Changing a minibinder against a DUF4258 protein

The target was a DUF4258 domain-containing protein from Cyanophyceae.

Target sequence: MNTHKQIQQIAATDELLDQAITLTPIRKPKDLNHLQRRQQQRAISNDMIRVAIAYGQQRSDRHGAIIYTLSDRQLKTSPYAKFTDTLRGLQVICLQDFQNLQILTTYWNFDSKRKARK

Starting binder sequence: PLHFYLNYGLSPELIRRWAEFVRDEGDRNIFRVFLEDVEDQPGIWEELSPETRRIVEQTRRRLQ

The two are predicted to dock like this:
């Protein structure tokens, strides 16, 4: 069983993800799936995004961006501690627009992954 | 429960706000991701405001 599937199985029973985080498509597009393309290119699942939002360190900037970052500290105390090497450095950038939270992109912070390899 | 919306397109306004984040908080990796995401949308670069383009160029010089 690959790592993404193992994470999915844990996420399916994680009440924090179920109660705190809902990912809603804005529309059902045939043509534009910007975030979905990025997730496929970067091998990031929706469950990993939910983990980053639920357990990640949150930081806001003065431009309405909210950044979630998975670090070793957060991961080691979470149900996903076994997957720290896989999940560390995951970042999710959201933009708050009035009452909406929009996920703009998700990616890996390779600096965090390189430091952990030492 | 928080509702997060999956964004299926990048408008010039969203790109400007994202560019400001990258200018203030970004590193080389984040800047690369920003460029990939913007360039993946055909024709979008020509639609960006002069201010957005200036922010991008300022960031490029800082992160050389």
């Amino acid at each position: 069983m690959n790592t993404h599937k193992q994470i999915q199985q844990i996420a399916a029973t994680d009440e924090l993800l179920d109660q705190a985080i809902t990912l809603t498509p804005i529309r059902k597009p045939k043509d534009l799936n910007h975030l979905q393309r990025r997730q496929q290119q970067r091998a990031i699942s929706n469950d990993m995004i939910r983990v980053a939002i639920a357990y990640g360190q949150q930081r806001s900037d003065r431009h309405g961006a909210i950044i979630y970052t998975l670090s070793d500290r957060q991961l080691k105390t979470s149900p996903y501690a076994k997957f720290t090497d896989t999940l560390r450095g995951l970042q999710v950038i959201c933009l708050q627009d009035f009452q909406n939270l929009q996920i703009l992109t998700t990616y890996w912070n390779f600096d965090s992954k390189r430091k952990a390899r030492k | 429960p928080l509702h997060f919306y999956l964004n299926y397109g990048l408008s010039p306004e969203l790109i400007r706000r994202w560019a400001e984040f990258v200018r203030d908080e970004g590193d080389r990796n984040i800047f690369r991701v920003f460029l990939e995401d913007v360039e993946d949308q055909p024709g979008i670069w020509e639609e960006l405001s002069p201010e957005t383009r200036r922010i991008v160029e300022q960031t490029r010089r800082r992160l050389q």

All structures and effects on binding described here were computed predictions, not measurements.

Trial 1 made the change E20L in the binder's first helix, and the variant outperformed the starting design in silico. E20 had only grazed target H63, and L20 found no lasting partner, so the contacts did not explain the gain. Leucine favors helices and may have suited the binder's own fold. This variant became the current lead.

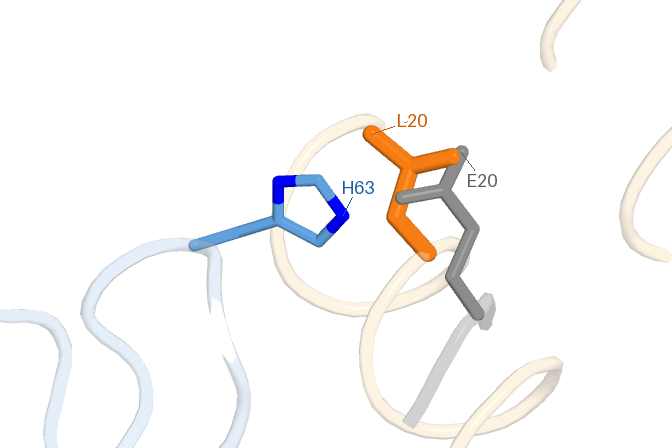
Binder change E20L beside target H63, with the old side chain in gray, the new one in orange and the target residue in blue. Only one of the repeated predictions is pictured each time, with dashes for its possible hydrogen bonds; only those that persist from model to model count as bonds in the text.

Trial 2 tried R17F in the same helix, and it underperformed the current lead by a wide margin. R17 had rested against target L95 and hydrogen-bonded to the backbone of target Q96. With F17, the binder could not be placed reliably. A phenylalanine side chain cannot donate that hydrogen bond, which may have contributed. R17 was kept.

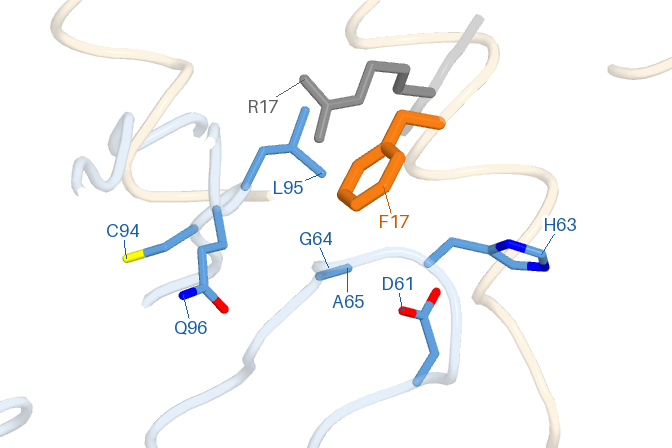
R17F overlaid on the earlier design's pose, near target H63, L95 and Q96.

In trial 3, W18S, also in the first helix, underperformed badly in silico. W18 had lain against target L104 and T105, whereas the serine variant gave no dependable binding arrangement. Serine is small and polar, and probably left bare a surface that the large ring had covered. The change was dropped.

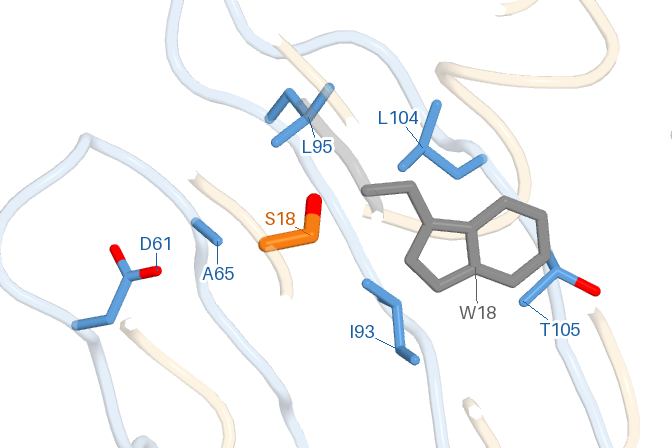
W18S overlaid on the earlier design's pose, near target I93, L95, L104 and T105.

Trial 4 introduced Q41N in the loop after the binder's second helix and came out about level with the current lead. Binder Q41 had no steady partner, and N41 only brushed target D31, H34, R37 and R38. The binder shifted, and its strand exchanged some hydrogen bonds to the target backbone for others, with no net predicted benefit. The lead was unchanged.

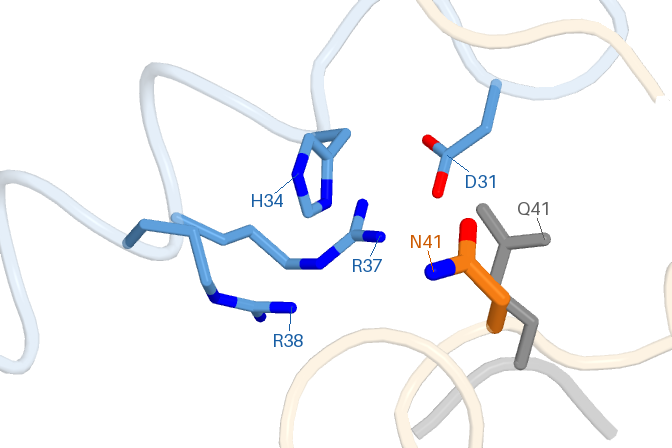
Binder change Q41N with target D31, H34, R37 and R38.

Trial 5 placed I30W in the second helix, and the result greatly underperformed the current lead. I30 had made light contact with target R59, I67 and Y107. W30 pressed against I67 and hydrogen-bonded to Y107, so the contacts alone did not account for the loss. The ring may have been too bulky for the site, a reminder that an added contact need not improve a design. I30 stayed.

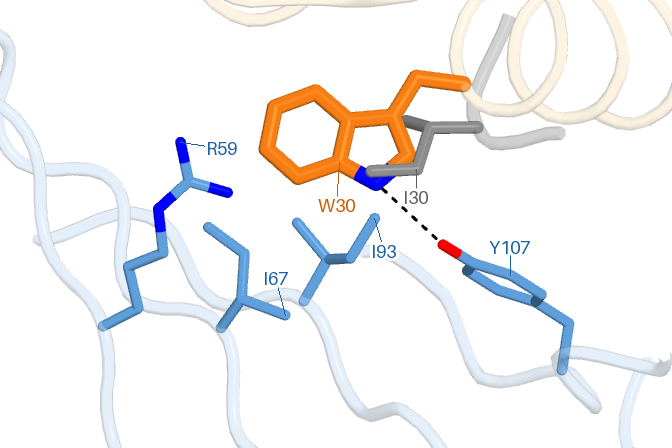
I30W with target R59, I67, I93 and Y107.

Trial 6 combined L6Q in the binder's strand with W18Y in the first helix, and the pair outperformed the current lead in silico. L6 had touched target L23, T24, P25 and L35, with backbone hydrogen bonds to T24 and I26. In this model, Q6 retained only the packing against T24 and L35. Y18 covered target L104 and T105 as tryptophan had, which, set beside the serine result, suggested that an aromatic ring was the useful feature there. Neither change was tested alone, so neither could take the credit. Both were carried forward.

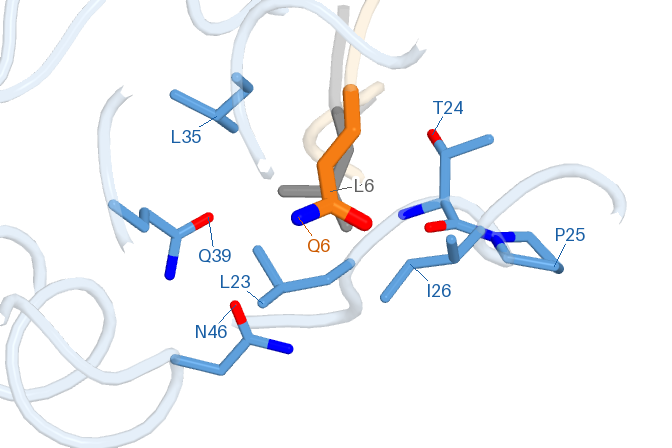
L6Q with target L23, T24, P25, I26 and L35.

Trial 7 paired R17W in the first helix with D40Y in the second, and this variant underperformed severely. R17 had engaged target L95 and Q96, while D40 had formed salt bridges with target R37 and R38. The new complex was too uncertain to assign contacts to either ring. Each change removed a charged group that had a partner, so either could have done harm, and both were discarded.

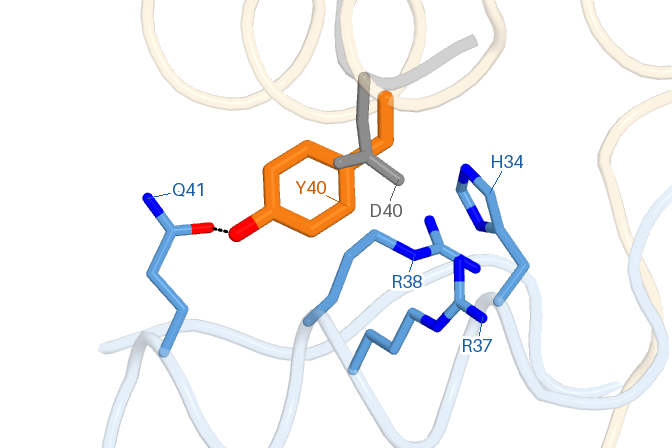
D40Y with target H34, R37, R38 and Q41.

In trial 8, D37N in the second helix heavily underperformed the current lead. D37 had sat against target H34, formed a salt bridge with target R42 and hydrogen-bonded to target T105. The N37 variant had no reliable placement. Asparagine is nearly the same size as aspartate but neutral, which pointed to the negative charge as the important property. D37 was retained.

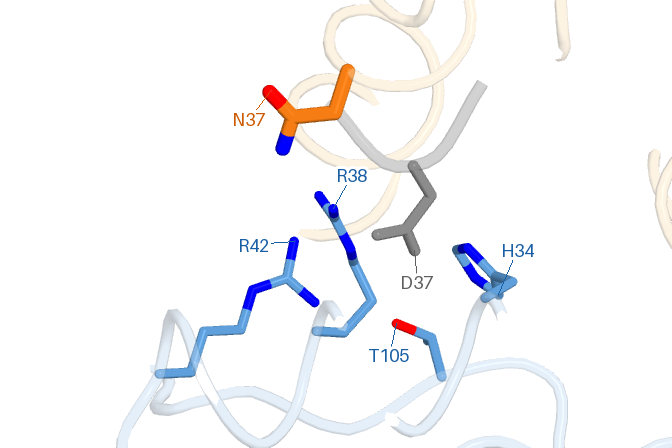
D37N overlaid on the earlier design's pose, near target H34, R38, R42 and T105.

Trial 9 tested D37Q at the same position, and it too underperformed by a large margin in silico. Q37 hydrogen-bonded to the backbone of target L104, but the salt bridge to target R42 and the contacts with H34 and T105 were gone. Neither neutral amide could stand in for aspartate, supporting the inference that this arginine-rich patch favored an acid. The current lead stood.

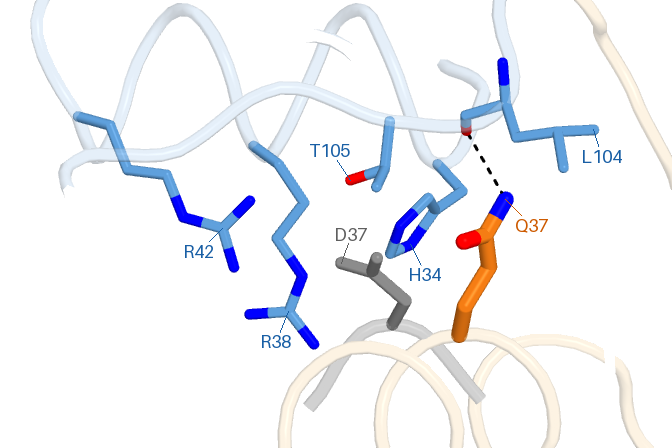
D37Q with target H34, R38, R42, L104 and T105.

Trial 10 made G9E in the loop following the binder's strand, and it outperformed the current lead. G9 had scarcely reached target H34, whereas E9 formed a salt bridge with target R37. Binder Q6 also settled against target P25. The gain probably came from putting a negative charge within reach of the arginine, where glycine had offered no side chain. This variant became the current lead.

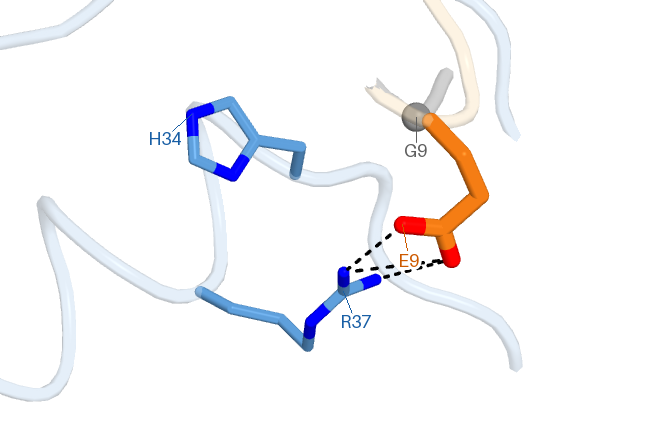
G9E with target H34 and R37.

Trial 11 brought together Y5F in the strand and E9Q in the loop, and the combination underperformed in silico. F5 preserved the tyrosine's contacts with target T24 and N100 and its backbone hydrogen bonds to L101 and I103, and it also touched target I26. Q9 lost the salt bridge to target R37 and merely skimmed L32 and H34. The missing charge was the likelier cause, although the changes were not separated. Neither was adopted.

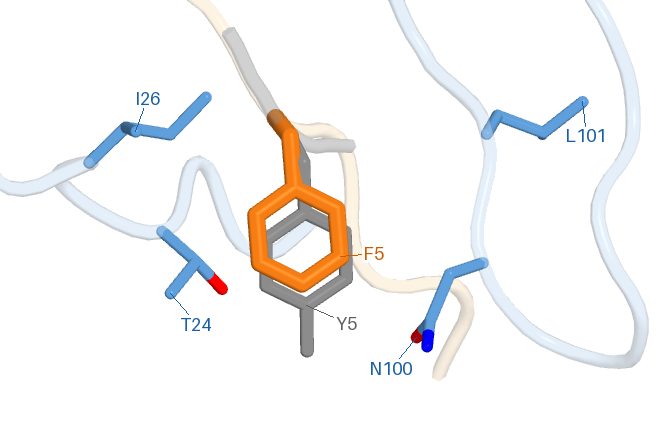
Y5F with target T24, I26, N100 and L101.

In trial 12, the reversal E9G came with G26P, in the loop between the first and second helices, and together they underperformed the current lead. G9 gave up the salt bridge to target R37 for a faint contact with target H34. Binder position 26 had no steady target partner as either glycine or proline. The loss again fitted a role for the acid at position 9, though this trial alone could not exclude the proline. Both changes were set aside.

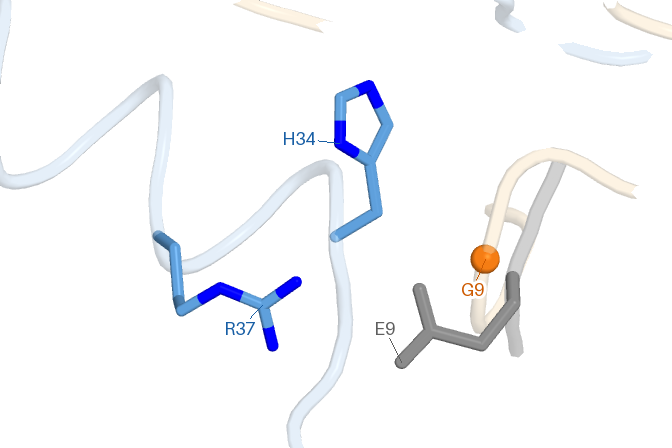
E9G with target H34 and R37.

Trial 13 joined P1Q at the binder's N terminus with F31P in the second helix, and the variant underperformed. P1 had lightly touched target Q19 and A20, and Q1 hydrogen-bonded to the backbone of Q19. Neither F31 nor P31 held a target contact, yet binder F4 and Q6 lost their backbone hydrogen bonds to target T24. Proline lacks the amide hydrogen used in helical bonding, so it may have disturbed the fold supporting the interface. The pair was not kept.

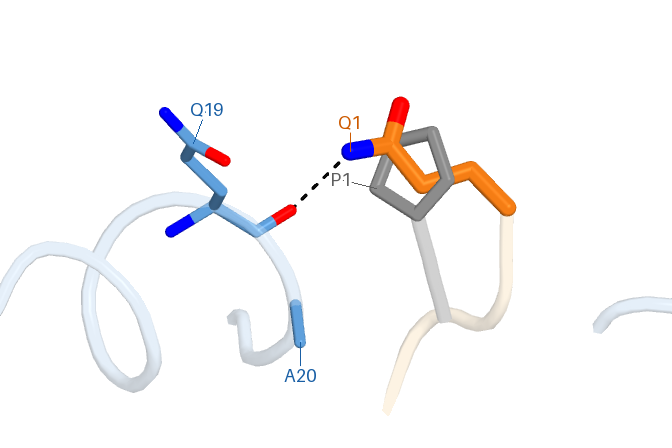
P1Q with target Q19 and A20.

Trial 14 tested G26P alone, and it roughly matched the current lead in silico. The position again stayed off the target. Elsewhere, binder D24 and D27 gained hydrogen bonds to target H63 and N109, respectively, while binder Q6 loosened from target T24 and P25. Since this proline was tolerated, E9G was the probable cause of the loss in trial 12. The lead kept G26.

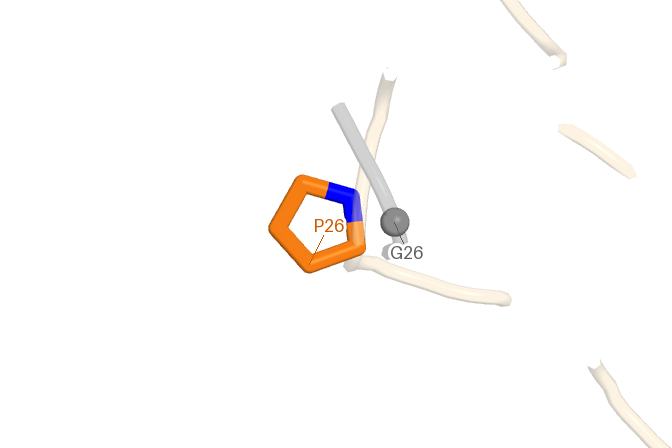
G26P, with no target residue near enough to be drawn.

In trial 15, P1Q by itself performed about as well as the current lead. Q1 leaned on target Q19, which proline had only brushed, but the closer contact brought no predicted advantage. This implicated F31P in the result of trial 13. P1 remained.

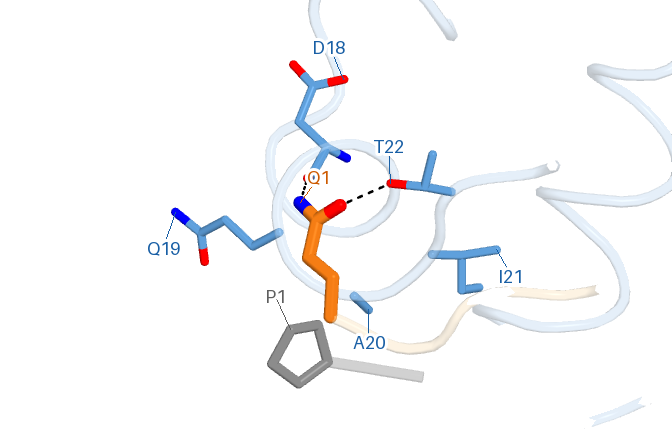
P1Q with target D18, Q19, A20, I21 and T22.

Trial 16 made I30V in the second helix, with essentially no difference in silico. In the current lead I30 lay against target Y107, and V30 did the same. Together with the tryptophan result, this suggested that a compact, branched hydrophobic side chain was enough here. The change was not carried forward.

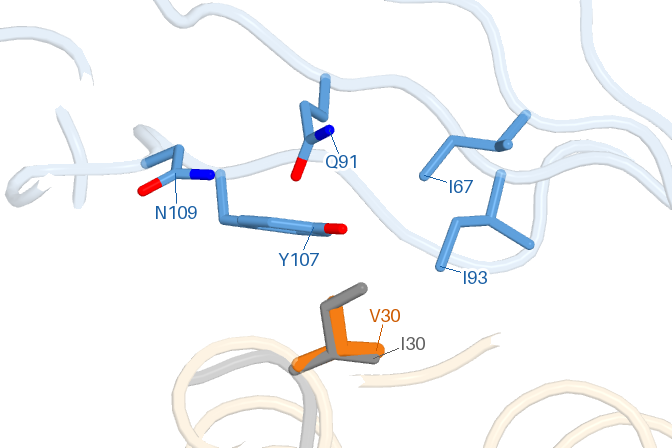
I30V with target I67, Q91, I93, Y107 and N109.

Trial 17 tried R17W alone, and it underperformed the current lead. W17 lay against target H63, giving up arginine's contact with target L95 and its hydrogen bond to the Q96 backbone. Both aromatic replacements had now fared worse, suggesting that the site favored arginine's flexible reach and hydrogen-bonding tip. The drop was milder than in trial 7, hinting that D40Y had added harm there, although the lead had changed in between. R17 stayed.

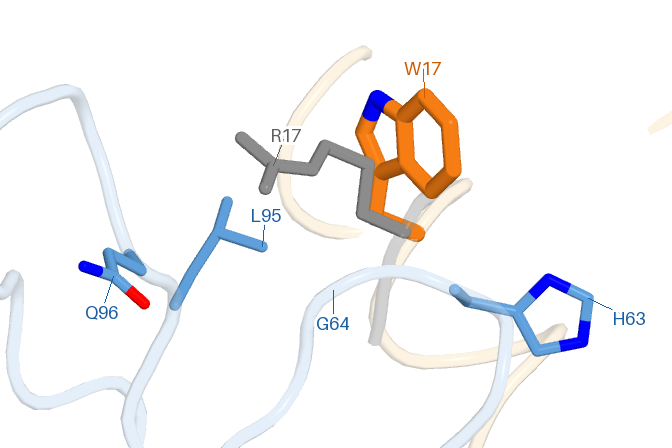
R17W with target H63, G64, L95 and Q96.

Trial 18 introduced H3L in the strand, and the variant was on a par with the current lead. Histidine and leucine made the same backbone hydrogen bond to target L101. Because that interaction used the main chain, the side chain probably mattered little. H3 was kept.

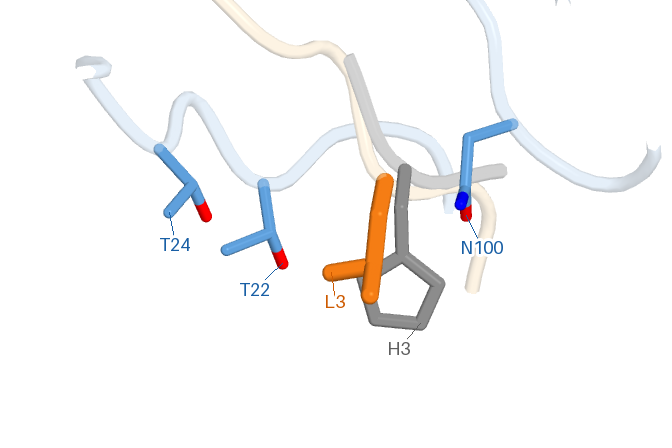
H3L with target T22, T24 and N100.

The best design overall came from trial 10 and carried E20L, L6Q, W18Y and G9E. It far outperformed the starting design in silico, and its interface was predicted with confidence.

Final binder sequence: PLHFYQNYELSPELIRRYALFVRDEGDRNIFRVFLEDVEDQPGIWEELSPETRRIVEQTRRRLQ

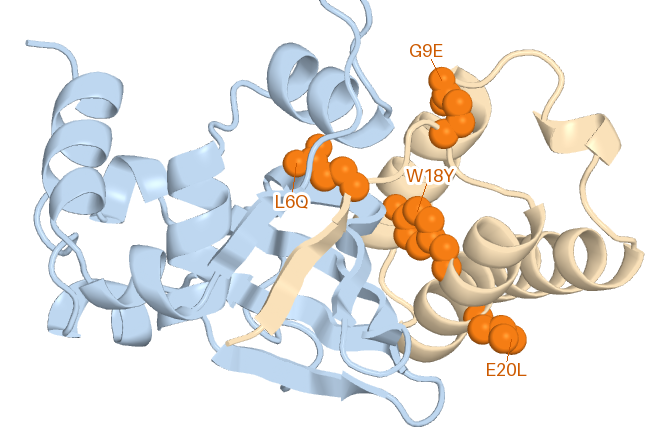
The whole final complex, with the target in pale blue, the binder in pale orange and the side chains that differ from the start as orange spheres.

Taken together, the predictions favored a binder whose strand, L2 to Q6, paired its backbone with target A20, T22 and T24 on one side and L101 and I103 on the other. Binder F4 set its ring among target I21, I53, Y68, C94, L101 and I103, although it was never varied. They also favored acids facing the target's arginines. The clearest cases were binder D37, against target R38 and R42 in the final model, and binder E9, against target R37. Binder E25, E36 and D40 formed further salt bridges but were not tested individually.

Along the helices, the models preferred arginine at binder position 17 for target L95 and Q96, an aromatic ring at 18 for target L104 and T105, and isoleucine or valine at 30 for target Y107. Binder F21 and V33 supplied further, untested hydrophobic contacts, and leucine was preferred to glutamate at 20 without a steady contact of its own. The predictions argued against neutral amides at 37, aromatic rings at 17, serine at 18 and tryptophan at 30, and probably also against removing the acid at 9 or placing proline in the helix at 31.